# Mutating a minibinder against a Shewanella zinc-binding protein

A methionine on the target, a zinc-binding protein from Shewanella, gave this site its most distinctive feature: it offered the binder both a backbone hydrogen bond and a nonpolar side chain to lean against.

Target sequence: MNQIINNGDLPLVYSCSGSSNVAQLANSLAIELNALGIAEMSCISGVGGNVRPLVKLAKSGRPIIAIDGCPLSCSASCLNQHNIKATHHFELTNTMNLQKRQYNQCSQTDLQSALAMIISKISD

Starting sequence of the 82-residue minibinder: SDMEEELIKAFTEFMDKVAKKAKKNDESFSDVVVREADGPLGKRLRSLYEKAKKSGDSSERVKKILKVLKALFKVVEKAKNS

In silico complex, binder last:
């Protein structure tokens, strides 16, 4: 964790969006990482939409955490269009062994467990 | 400090063990967290958390880990009482 931030700026975190439980979880995780001061959440839709300042930020050289709810990996795909590979990529159906469900939410236990796991991995 | 390094190591080991078990047994990660919190690594992690919490001079890195562990143990206890 400290080695990721020792470049003077926090890692950037991007999450996919959508109505599925896992997409909502991905967004919640990015928000929590930002609130904890562990990462700075930025706008994946700006990267995907080629919004110049947001693409420039994504290309800044800061470490990148990409959190995707399902194997389609929309956040990683948006970054890949700009030849950016996330420093850490978490795909929640694999990472949390969760089943994707439309219009549902994950539990607080899922949220806190996934958050702890991500923090443990980015500390390496 | 030695206590901080032990906490970080125990935290990482616990999460790694949970991830491996969840994969091996095809279980949700959070269900394994709740179960393994009562296992040897989970009990050690809680002990180190309590010790570090009382210390009062933790690094910023450890303070963030303690916040995350506090929230994790709270949801674990709630799930056990359901």
């Amino acid at each position: 964790m400290n080695q990721i931030i020792n470049n003077g700026d926090l890692p950037l975190v991007y999450s996919c969006s959508g109505s599925s439980n896992v997409a909502q979880l991905a967004n919640s995780l990015a928000i929590e990482l930002n609130a904890l001061g562990i990462a700075e959440m930025s706008c994946i839709s700006g990267v995907g939409g080629n919004v110049r300042p947001l693409v420039k930020l994504a290309k800044s050289g800061r470490p990148i955490i990409a959190i995707d709810g399902c194997p389609l990996s929309c956040s990683a795909s948006c970054l890949n269009q700009h030849n950016i590979k996330a420093t850490h990529h978490f795909e929640l159906t694999n990472t949390m062994n969760l089943q994707k469900r439309q219009y549902n939410q994950c539990s607080q236990t899922d949220l806190q467990s996934a958050l702890a796991m991500i923090i443990s991995k980015i500390s390496d | 400090s030695d206590m901080e390094e032990e906490l970080i190591k125990a935290f990482t080991e616990f999460m790694d063990k949970v991830a491996k078990k969840a994969k091996k047994n095809d279980e949700s990660f959070s269900d394994v967290v709740v179960r393994e919190a009562d296992g040897p690594l989970g009990k050690r992690l809680r002990s180190l958390y309590e010790k570090a919490k009382k210390s009062g001079d933790s690094s910023e890195r450890v303070k963030k880990i303690l916040k995350v562990l506090k929230a994790l143990f709270k949801v674990v206890e709630k799930a056990k009482n359901s």

All structures and effects came from a model's assessment of the predicted interface, and none was measured.

At the start, binder Phe29 in helix 2 met that methionine, Met96. Binder helices 1, 2 and 4 gathered along the target helix spanning Gln108 to Ser123, while a binder loop reached target Asn97. A script chose the mutations and applied each set to the parent sequence, meaning the best design so far.

## Phe29Leu + Lys64Arg

Phe29Leu + Lys64Arg was expected to reduce affinity greatly. The binder adopted a different pose, in which Leu29 left target Met96 for Gln112 and Ala116, and Arg64 bonded to the backbone of target Asp124 instead of Gly37. Either mutation could have driven the rearrangement.

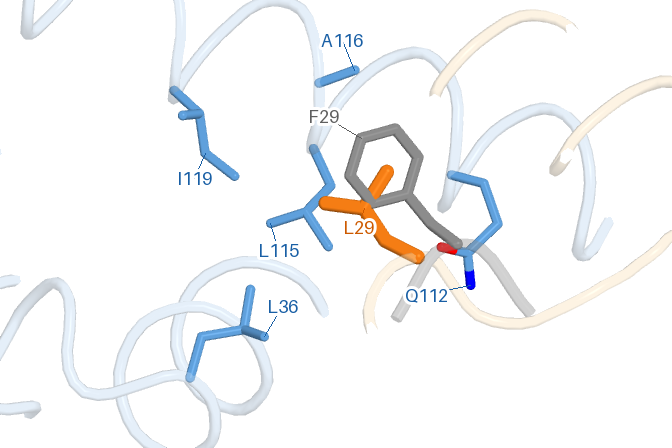
Phe29Leu near target Gln112 and Ala116, with the old binder overlaid on the new pose, the old side chain gray, the new one orange and target residues blue. Only one of the repeated predictions is pictured each time, with dashes for its possible hydrogen bonds; some don't hold up in repeat predictions, and the text doesn't count them.

## Ser30Asn + Arg61Tyr + Leu72Phe

With Ser30Asn + Arg61Tyr + Leu72Phe, predicted affinity stayed about level, and the parent sequence was kept. Asn30 preserved the hydrogen bond to target Asp110 and also bonded to Ser113. Tyr61 traded target Met1 for Ser123, while Phe72 traded target Gln112 for Ala116. These contacts seemed roughly interchangeable.

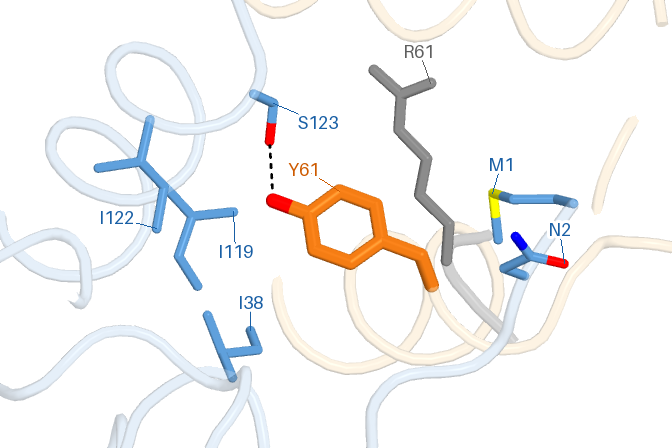
Arg61Tyr with target Met1, Asn2 and Ser123.

## Phe29Leu + Ser30Ala + Arg61Lys

Phe29Leu + Ser30Ala + Arg61Lys badly underperformed in silico, and the binder could not be placed reliably. Alanine lacked the hydroxyl with which Ser30 could bond to target Asp110. Losing it while shrinking the neighbouring side chain may have loosened helix 2.

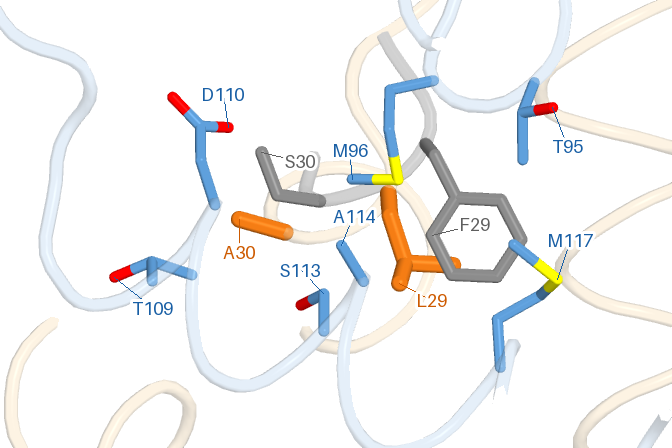
Phe29Leu and Ser30Ala overlaid on the earlier pose, near target Met96, Asp110 and Met117.

## Lys64Ser + Val68Ile

The modelled interaction got much weaker with Lys64Ser + Val68Ile, and no dependable pose emerged. Lys64 had reached the backbone of target Gly37, probably too far for serine. Val68 had rested against target Ala116 and Ile119, where isoleucine may have been crowded.

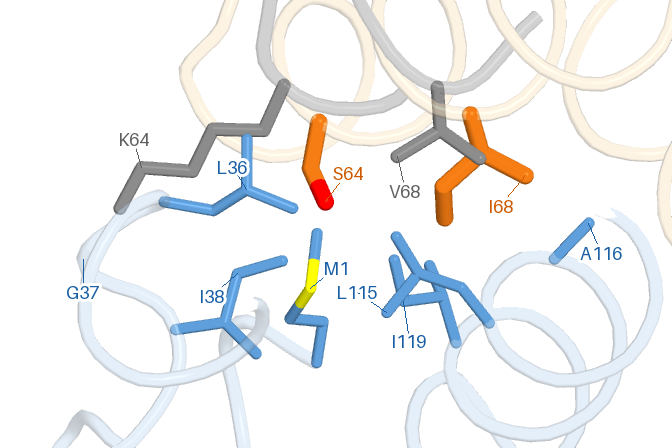
Lys64Ser and Val68Ile superimposed on the earlier pose, beside target Gly37, Ala116 and Ile119.

## Phe11Leu + Thr12Ile + Gly56Arg

Phe11Leu + Thr12Ile + Gly56Arg was expected to enhance affinity and became the parent sequence. Leu11 kept target Ser120 but gave up Ala116 and Ile119. Where Thr12 had only grazed target Ser120, Ile12 packed against it and Asp124. Position 56 made no lasting target contact before or after.

Elsewhere, binder Lys23 gained a hydrogen bond to the backbone of target Asn94, and binder Val33 and Val68 picked up target Ser113 and Leu115, respectively. Redistributing bulk along helix 1 may have seated the whole binder better, although no mutation was tested alone.

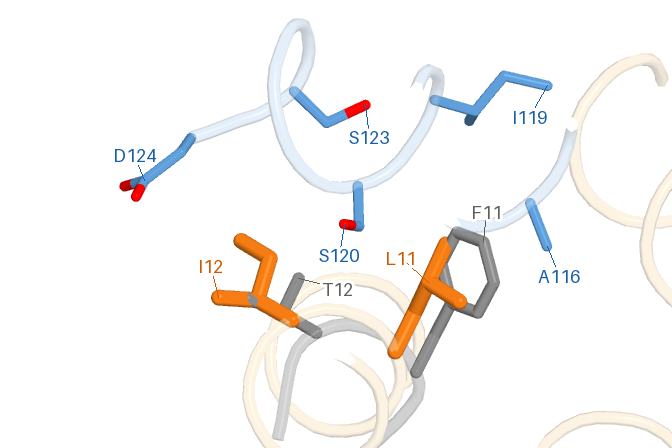
Phe11Leu and Thr12Ile with target Ala116, Ile119, Ser120 and Asp124.

## Lys64Met + Val68Trp + Ala79Asp

Lys64Met + Val68Trp + Ala79Asp was expected to hurt considerably. Met64 touched target Leu36 but could not replace lysine's hydrogen bond to Gly37. Bulky Trp68 kept target Ile119 while leaving Leu115 and Ala116 for Leu36, and binder Lys23 and Arg61 lost hydrogen bonds. A new bond from Asp79 to target Thr109 evidently did not compensate.

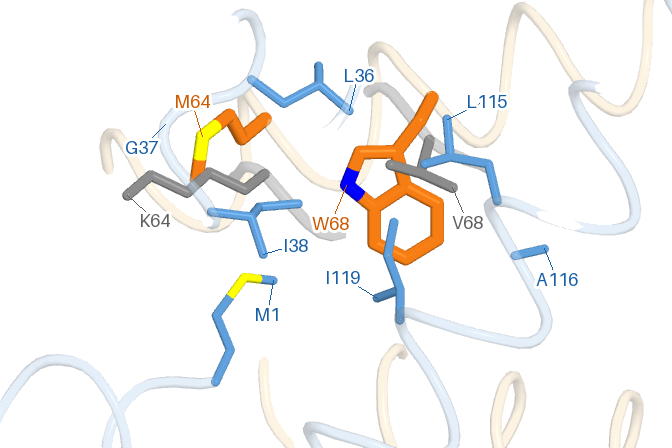
Lys64Met and Val68Trp among target Leu36, Gly37, Leu115 and Ile119.

## Lys23Asn + Ser30Ala + Val33Ser

In silico, Lys23Asn + Ser30Ala + Val33Ser underperformed by a wide margin, and its placement was uncertain. Lys23 and Ser30 had hydrogen-bonded to target Asn94 and Asp110, respectively, and Val33 had covered target Ser113. Shortening them together probably removed too much support.

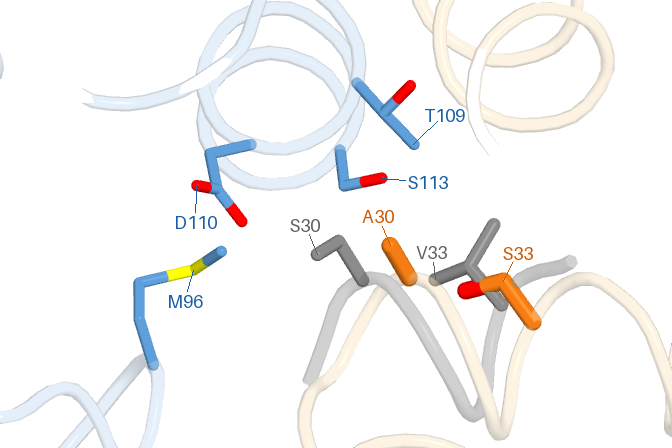
Ser30Ala and Val33Ser laid over the earlier pose, near target Thr109, Asp110 and Ser113.

## Asp26Glu + Val33Pro

Asp26Glu + Val33Pro made the modelled interaction far weaker. The longer Glu26 lost aspartate's hydrogen bond to target Asn97, Pro33 scarcely reached target Ser113, and binder Lys23 released target Asn94. Proline, lacking a backbone amide hydrogen, may also have distorted helix 2.

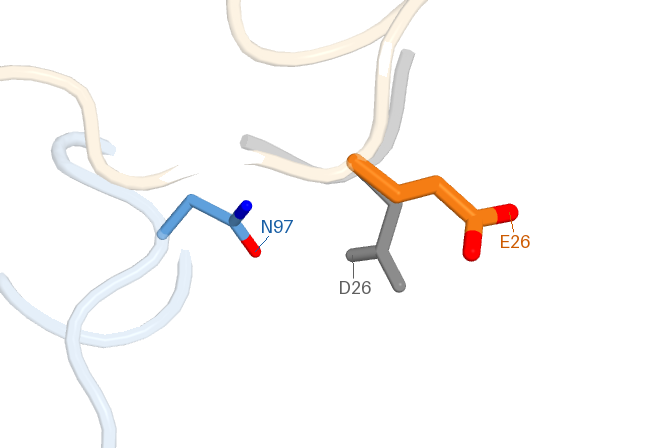
Asp26Glu beside target Asn97.

## Met15Phe + Ser30Asp + Val75Glu

Met15Phe + Ser30Asp + Val75Glu was expected to reduce affinity. In a shifted pose, Asp30 bonded to target Ser107 but brought its negative charge close to target Asp110, a likely source of repulsion. Glu75 kept only target Gln108 from valine's patch, Phe15 left target Ala116 and Ser120 for Ser113, and the salt bridge from binder Asp16 to target Lys121 broke.

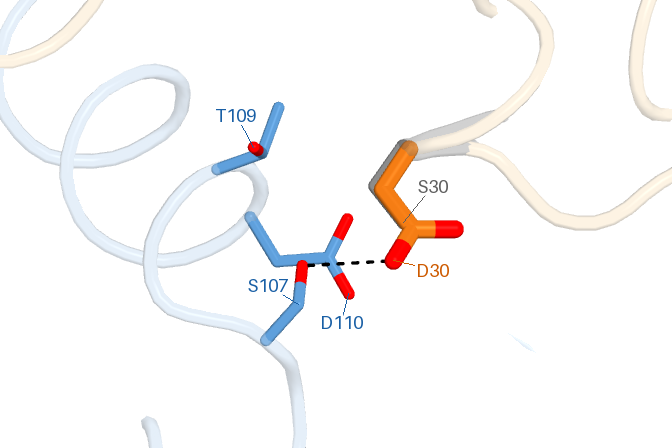
Ser30Asp with target Ser107, Thr109 and Asp110, the old binder overlaid on the new pose.

## Lys64Leu + Leu72Tyr

The Lys64Leu + Leu72Tyr mutant underperformed in silico. Leu64 still touched target Ile38 but offered no hydrogen bond to Gly37. Tyr72 met target Ser113 and Ala116, as phenylalanine had in an earlier neutral mutant, which made position 64 the likelier cause.

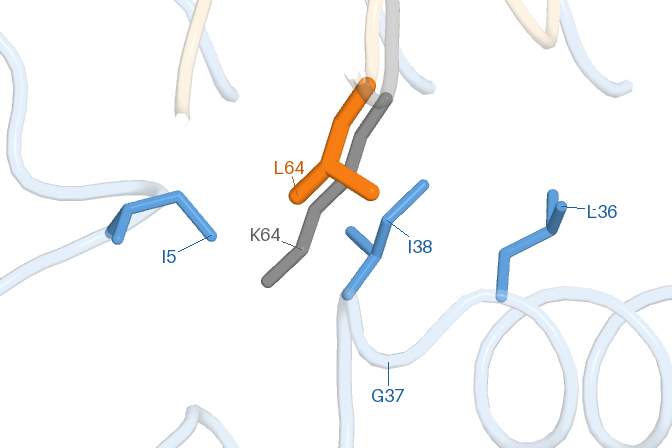
Lys64Leu next to target Leu36, Gly37 and Ile38.

## Phe29Trp + Val33Ser

A large reduction in affinity was expected from Phe29Trp + Val33Ser. Trp29 kept the backbone pairing with target Met96 and added a bond to the backbone of target Thr95. However, neither new residue packed well against target Ser113, and binder Lys23 let go of target Asn94. The lost contacts may have outweighed the new bond.

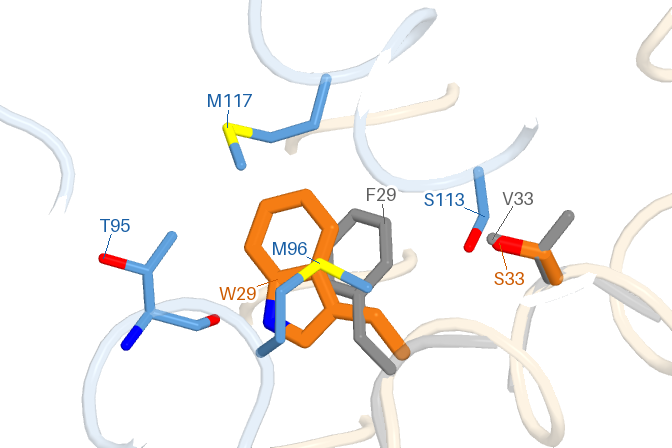
Phe29Trp and Val33Ser with target Thr95, Met96, Ser113 and Met117.

## Met15Phe + Asp26Pro

Met15Phe + Asp26Pro left the modelled interaction essentially unchanged and was not carried forward. Phe15 covered target Ala116, Met117 and Ser120, just as methionine had. Pro26 lost the bond to target Asn97, and binder Lys23 lost its bonds to target Asn94, suggesting that these polar contacts were dispensable here.

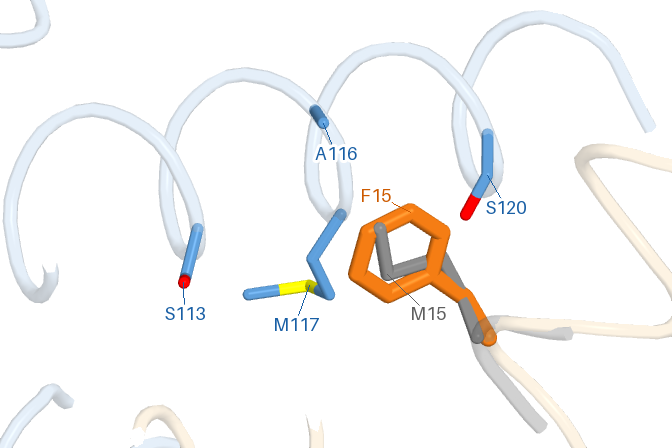
Met15Phe near target Ala116, Met117 and Ser120.

## Glu27Tyr + Arg61Met + Val68Ser

Glu27Tyr + Arg61Met + Val68Ser was expected neither to help nor to hurt, so the parent sequence remained. Position 27 bonded to target Asn97 through its backbone, which tyrosine preserved. Met61 lost a bond to target Ser123, and Ser68 only brushed valine's former partners. Binder Lys64 gained target Leu36, but the contacts did not fully explain the tolerance.

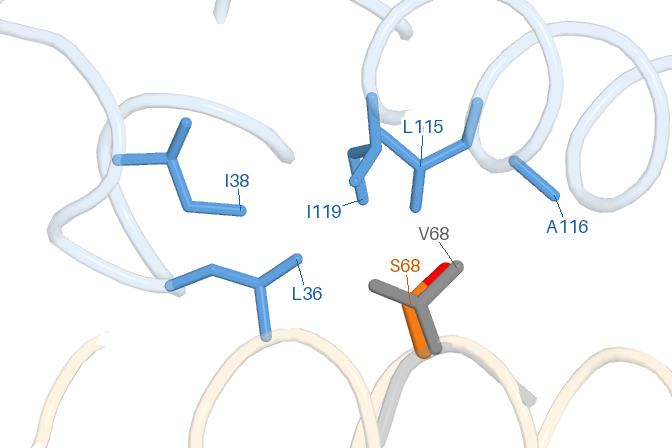
Val68Ser among target Leu36, Leu115, Ala116 and Ile119.

## Ile12Val + Met15Ala + Phe29Trp

With Ile12Val + Met15Ala + Phe29Trp, the modelled interaction got weaker. Val12 no longer reached target Asp124, and Ala15 surrendered nearly all of methionine's packing. Trp29 again bonded to the backbone of target Thr95, this time retaining Ser113. Thinner coverage by helix 1 plausibly contributed to the decline.

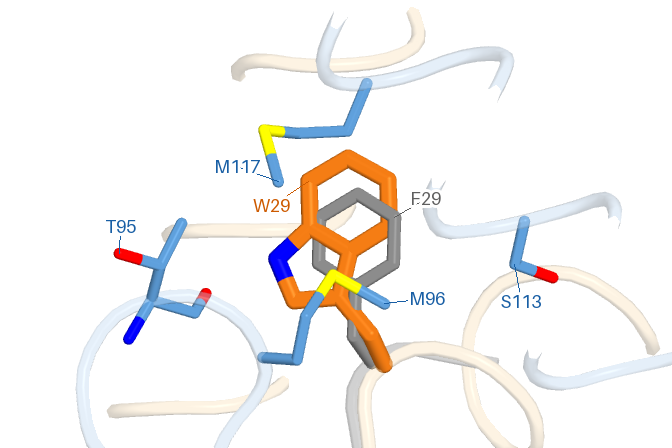
Phe29Trp beside target Thr95, Met96, Ser113 and Met117.

## Leu11Met + Ala22Gly + Val33Ala

Leu11Met + Ala22Gly + Val33Ala was expected to hurt severely. Met11 left target Ser120 and merely skimmed Ser123, while Ala33 lost target Ser113. Position 22 hardly met the target in either form, but flexible glycine may have destabilized helix 1.

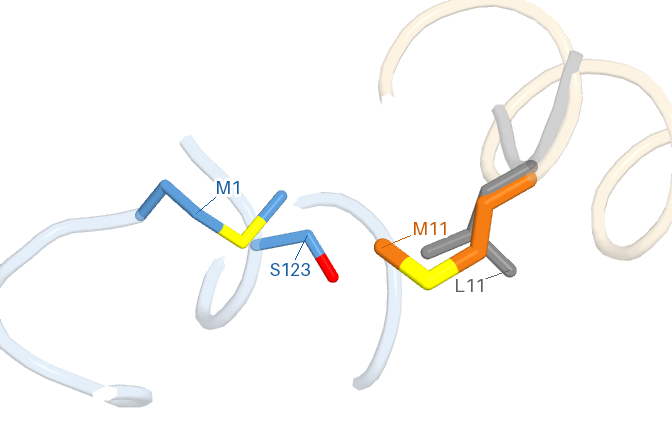
Leu11Met near target Met1 and Ser123, with the old binder superimposed on the new pose.

## Ser28Thr + Phe29Leu

Ser28Thr + Phe29Leu outperformed the parent sequence in silico and replaced it. Ser28 had only grazed target Met96 and Asn97, whereas Thr28, with its extra methyl group, packed against target Leu98. Leu29 retained the backbone pairing with target Met96 and the packing against Met96, Ser113 and Met117.

Phe29Leu had earlier appeared in mutants with much lower predicted affinity. Its effect may have depended on the surrounding sequence, or its companions may have caused those losses.

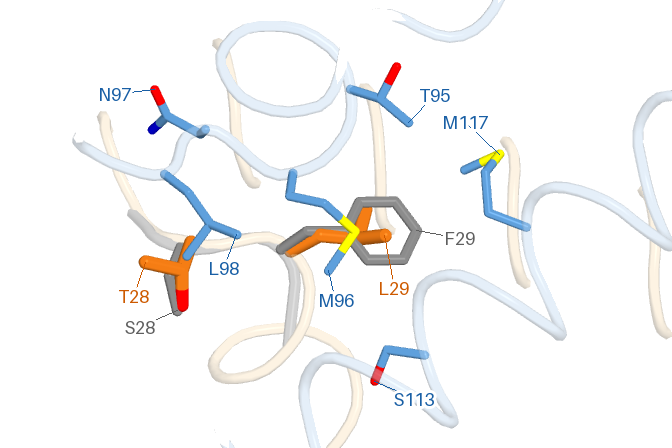
Ser28Thr and Phe29Leu with target Met96, Leu98, Ser113 and Met117.

## Glu27Asn + Lys64Glu

Affinity was expected to fall with Glu27Asn + Lys64Glu. Asn27 kept the backbone bond to target Asn97. Glu64 stayed against target Ile38 but lost the bond to Gly37, presumably because a carboxylate could not donate a hydrogen to a backbone carbonyl.

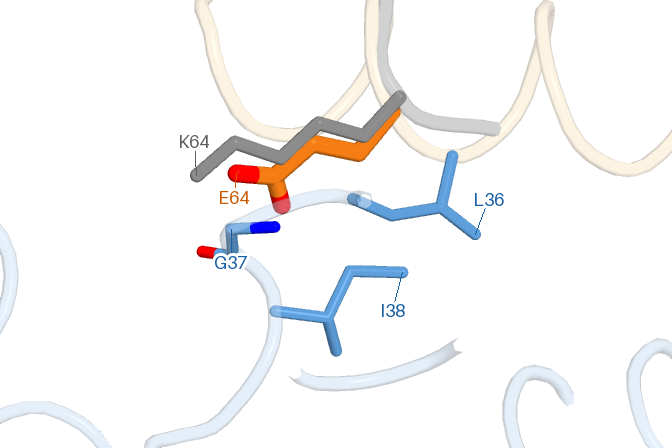
Lys64Glu beside target Leu36, Gly37 and Ile38.

## Ser30Tyr + Arg61Tyr

Ser30Tyr + Arg61Tyr underperformed heavily in silico. Tyr30 lost the bond to target Asp110, while binder Thr28 left target Leu98 and binder Leu29 lost its backbone pairing with target Met96. Tyr61 bonded to target Ser123, as in an earlier neutral mutant, so the large ring at position 30 was the stronger suspect.

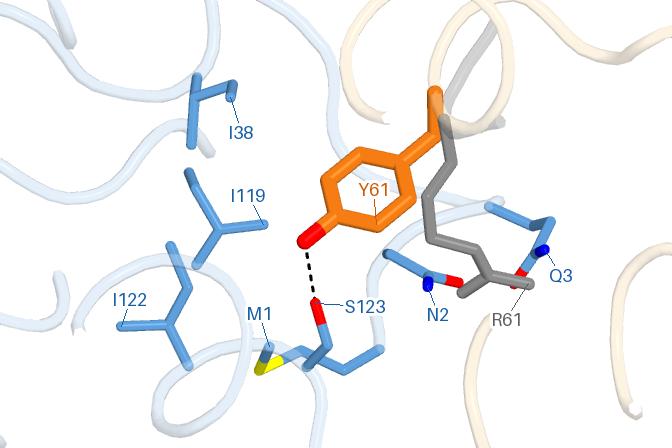
Arg61Tyr near target Met1, Asn2 and Ser123.

## Ile12Leu + Leu29Glu + Lys64Met

The modelled interaction weakened sharply with Ile12Leu + Leu29Glu + Lys64Met, leaving no trustworthy pose. In the parent arrangement, Glu29 would have pressed a charge against target Met96 and Met117, and Met64 would have lacked the bond to target Gly37. Leu12 also reshaped the side chain facing target Ser120. Their separate effects remained unresolved.

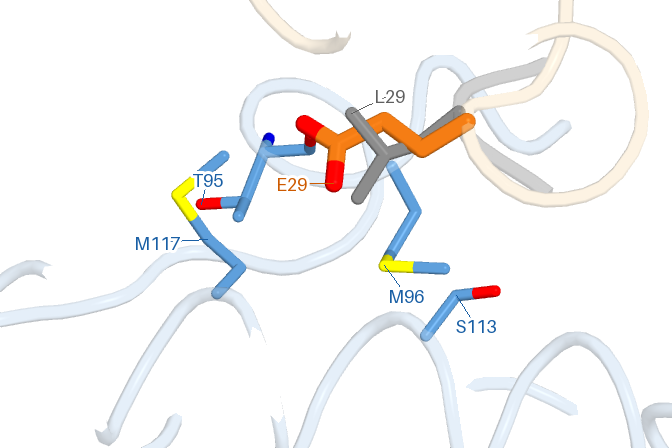
Leu29Glu overlaid on the earlier pose, among target Met96, Ser113 and Met117.

## The final design

The best design combined Phe11Leu + Thr12Ile + Gly56Arg with Ser28Thr + Phe29Leu. Its interface was confidently predicted, and it far outperformed the starting design in silico.

Final sequence: SDMEEELIKALIEFMDKVAKKAKKNDETLSDVVVREADGPLGKRLRSLYEKAKKSRDSSERVKKILKVLKALFKVVEKAKNS

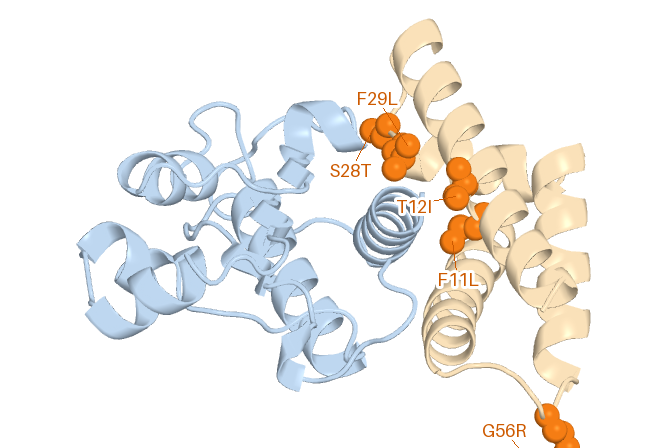
The final complex, with the target pale blue, the binder pale orange and side chains that differed from the start as orange spheres.

## What the predictions favored

At the centre, the predictions favored a hydrophobic residue at binder position 29, leucine or phenylalanine, lying against target Met96 and Met117 with its backbone paired to Met96. Beside it, they favored threonine at 28, reaching target Leu98, and a small, neutral hydrogen-bond donor at 30, facing target Asp110.

Along the target helix, the preferred binder residues were nonpolar: Leu11, Ile12, methionine or phenylalanine at 15, Val33 and Val75. Binder Asp16 supplied a salt bridge to target Lys121, and binder Lys64 a long donor to the backbone of target Gly37. Binder positions 27 and 61 accepted quite different side chains.

Every mutant that replaced binder Lys64 or Val33 underperformed in silico. The predictions also argued against tryptophan or glutamate at 29, alanine, aspartate or tyrosine at 30, alanine at 15, and added bulk at 68. Because mutations always came in groups, each of these preferences remained an inference.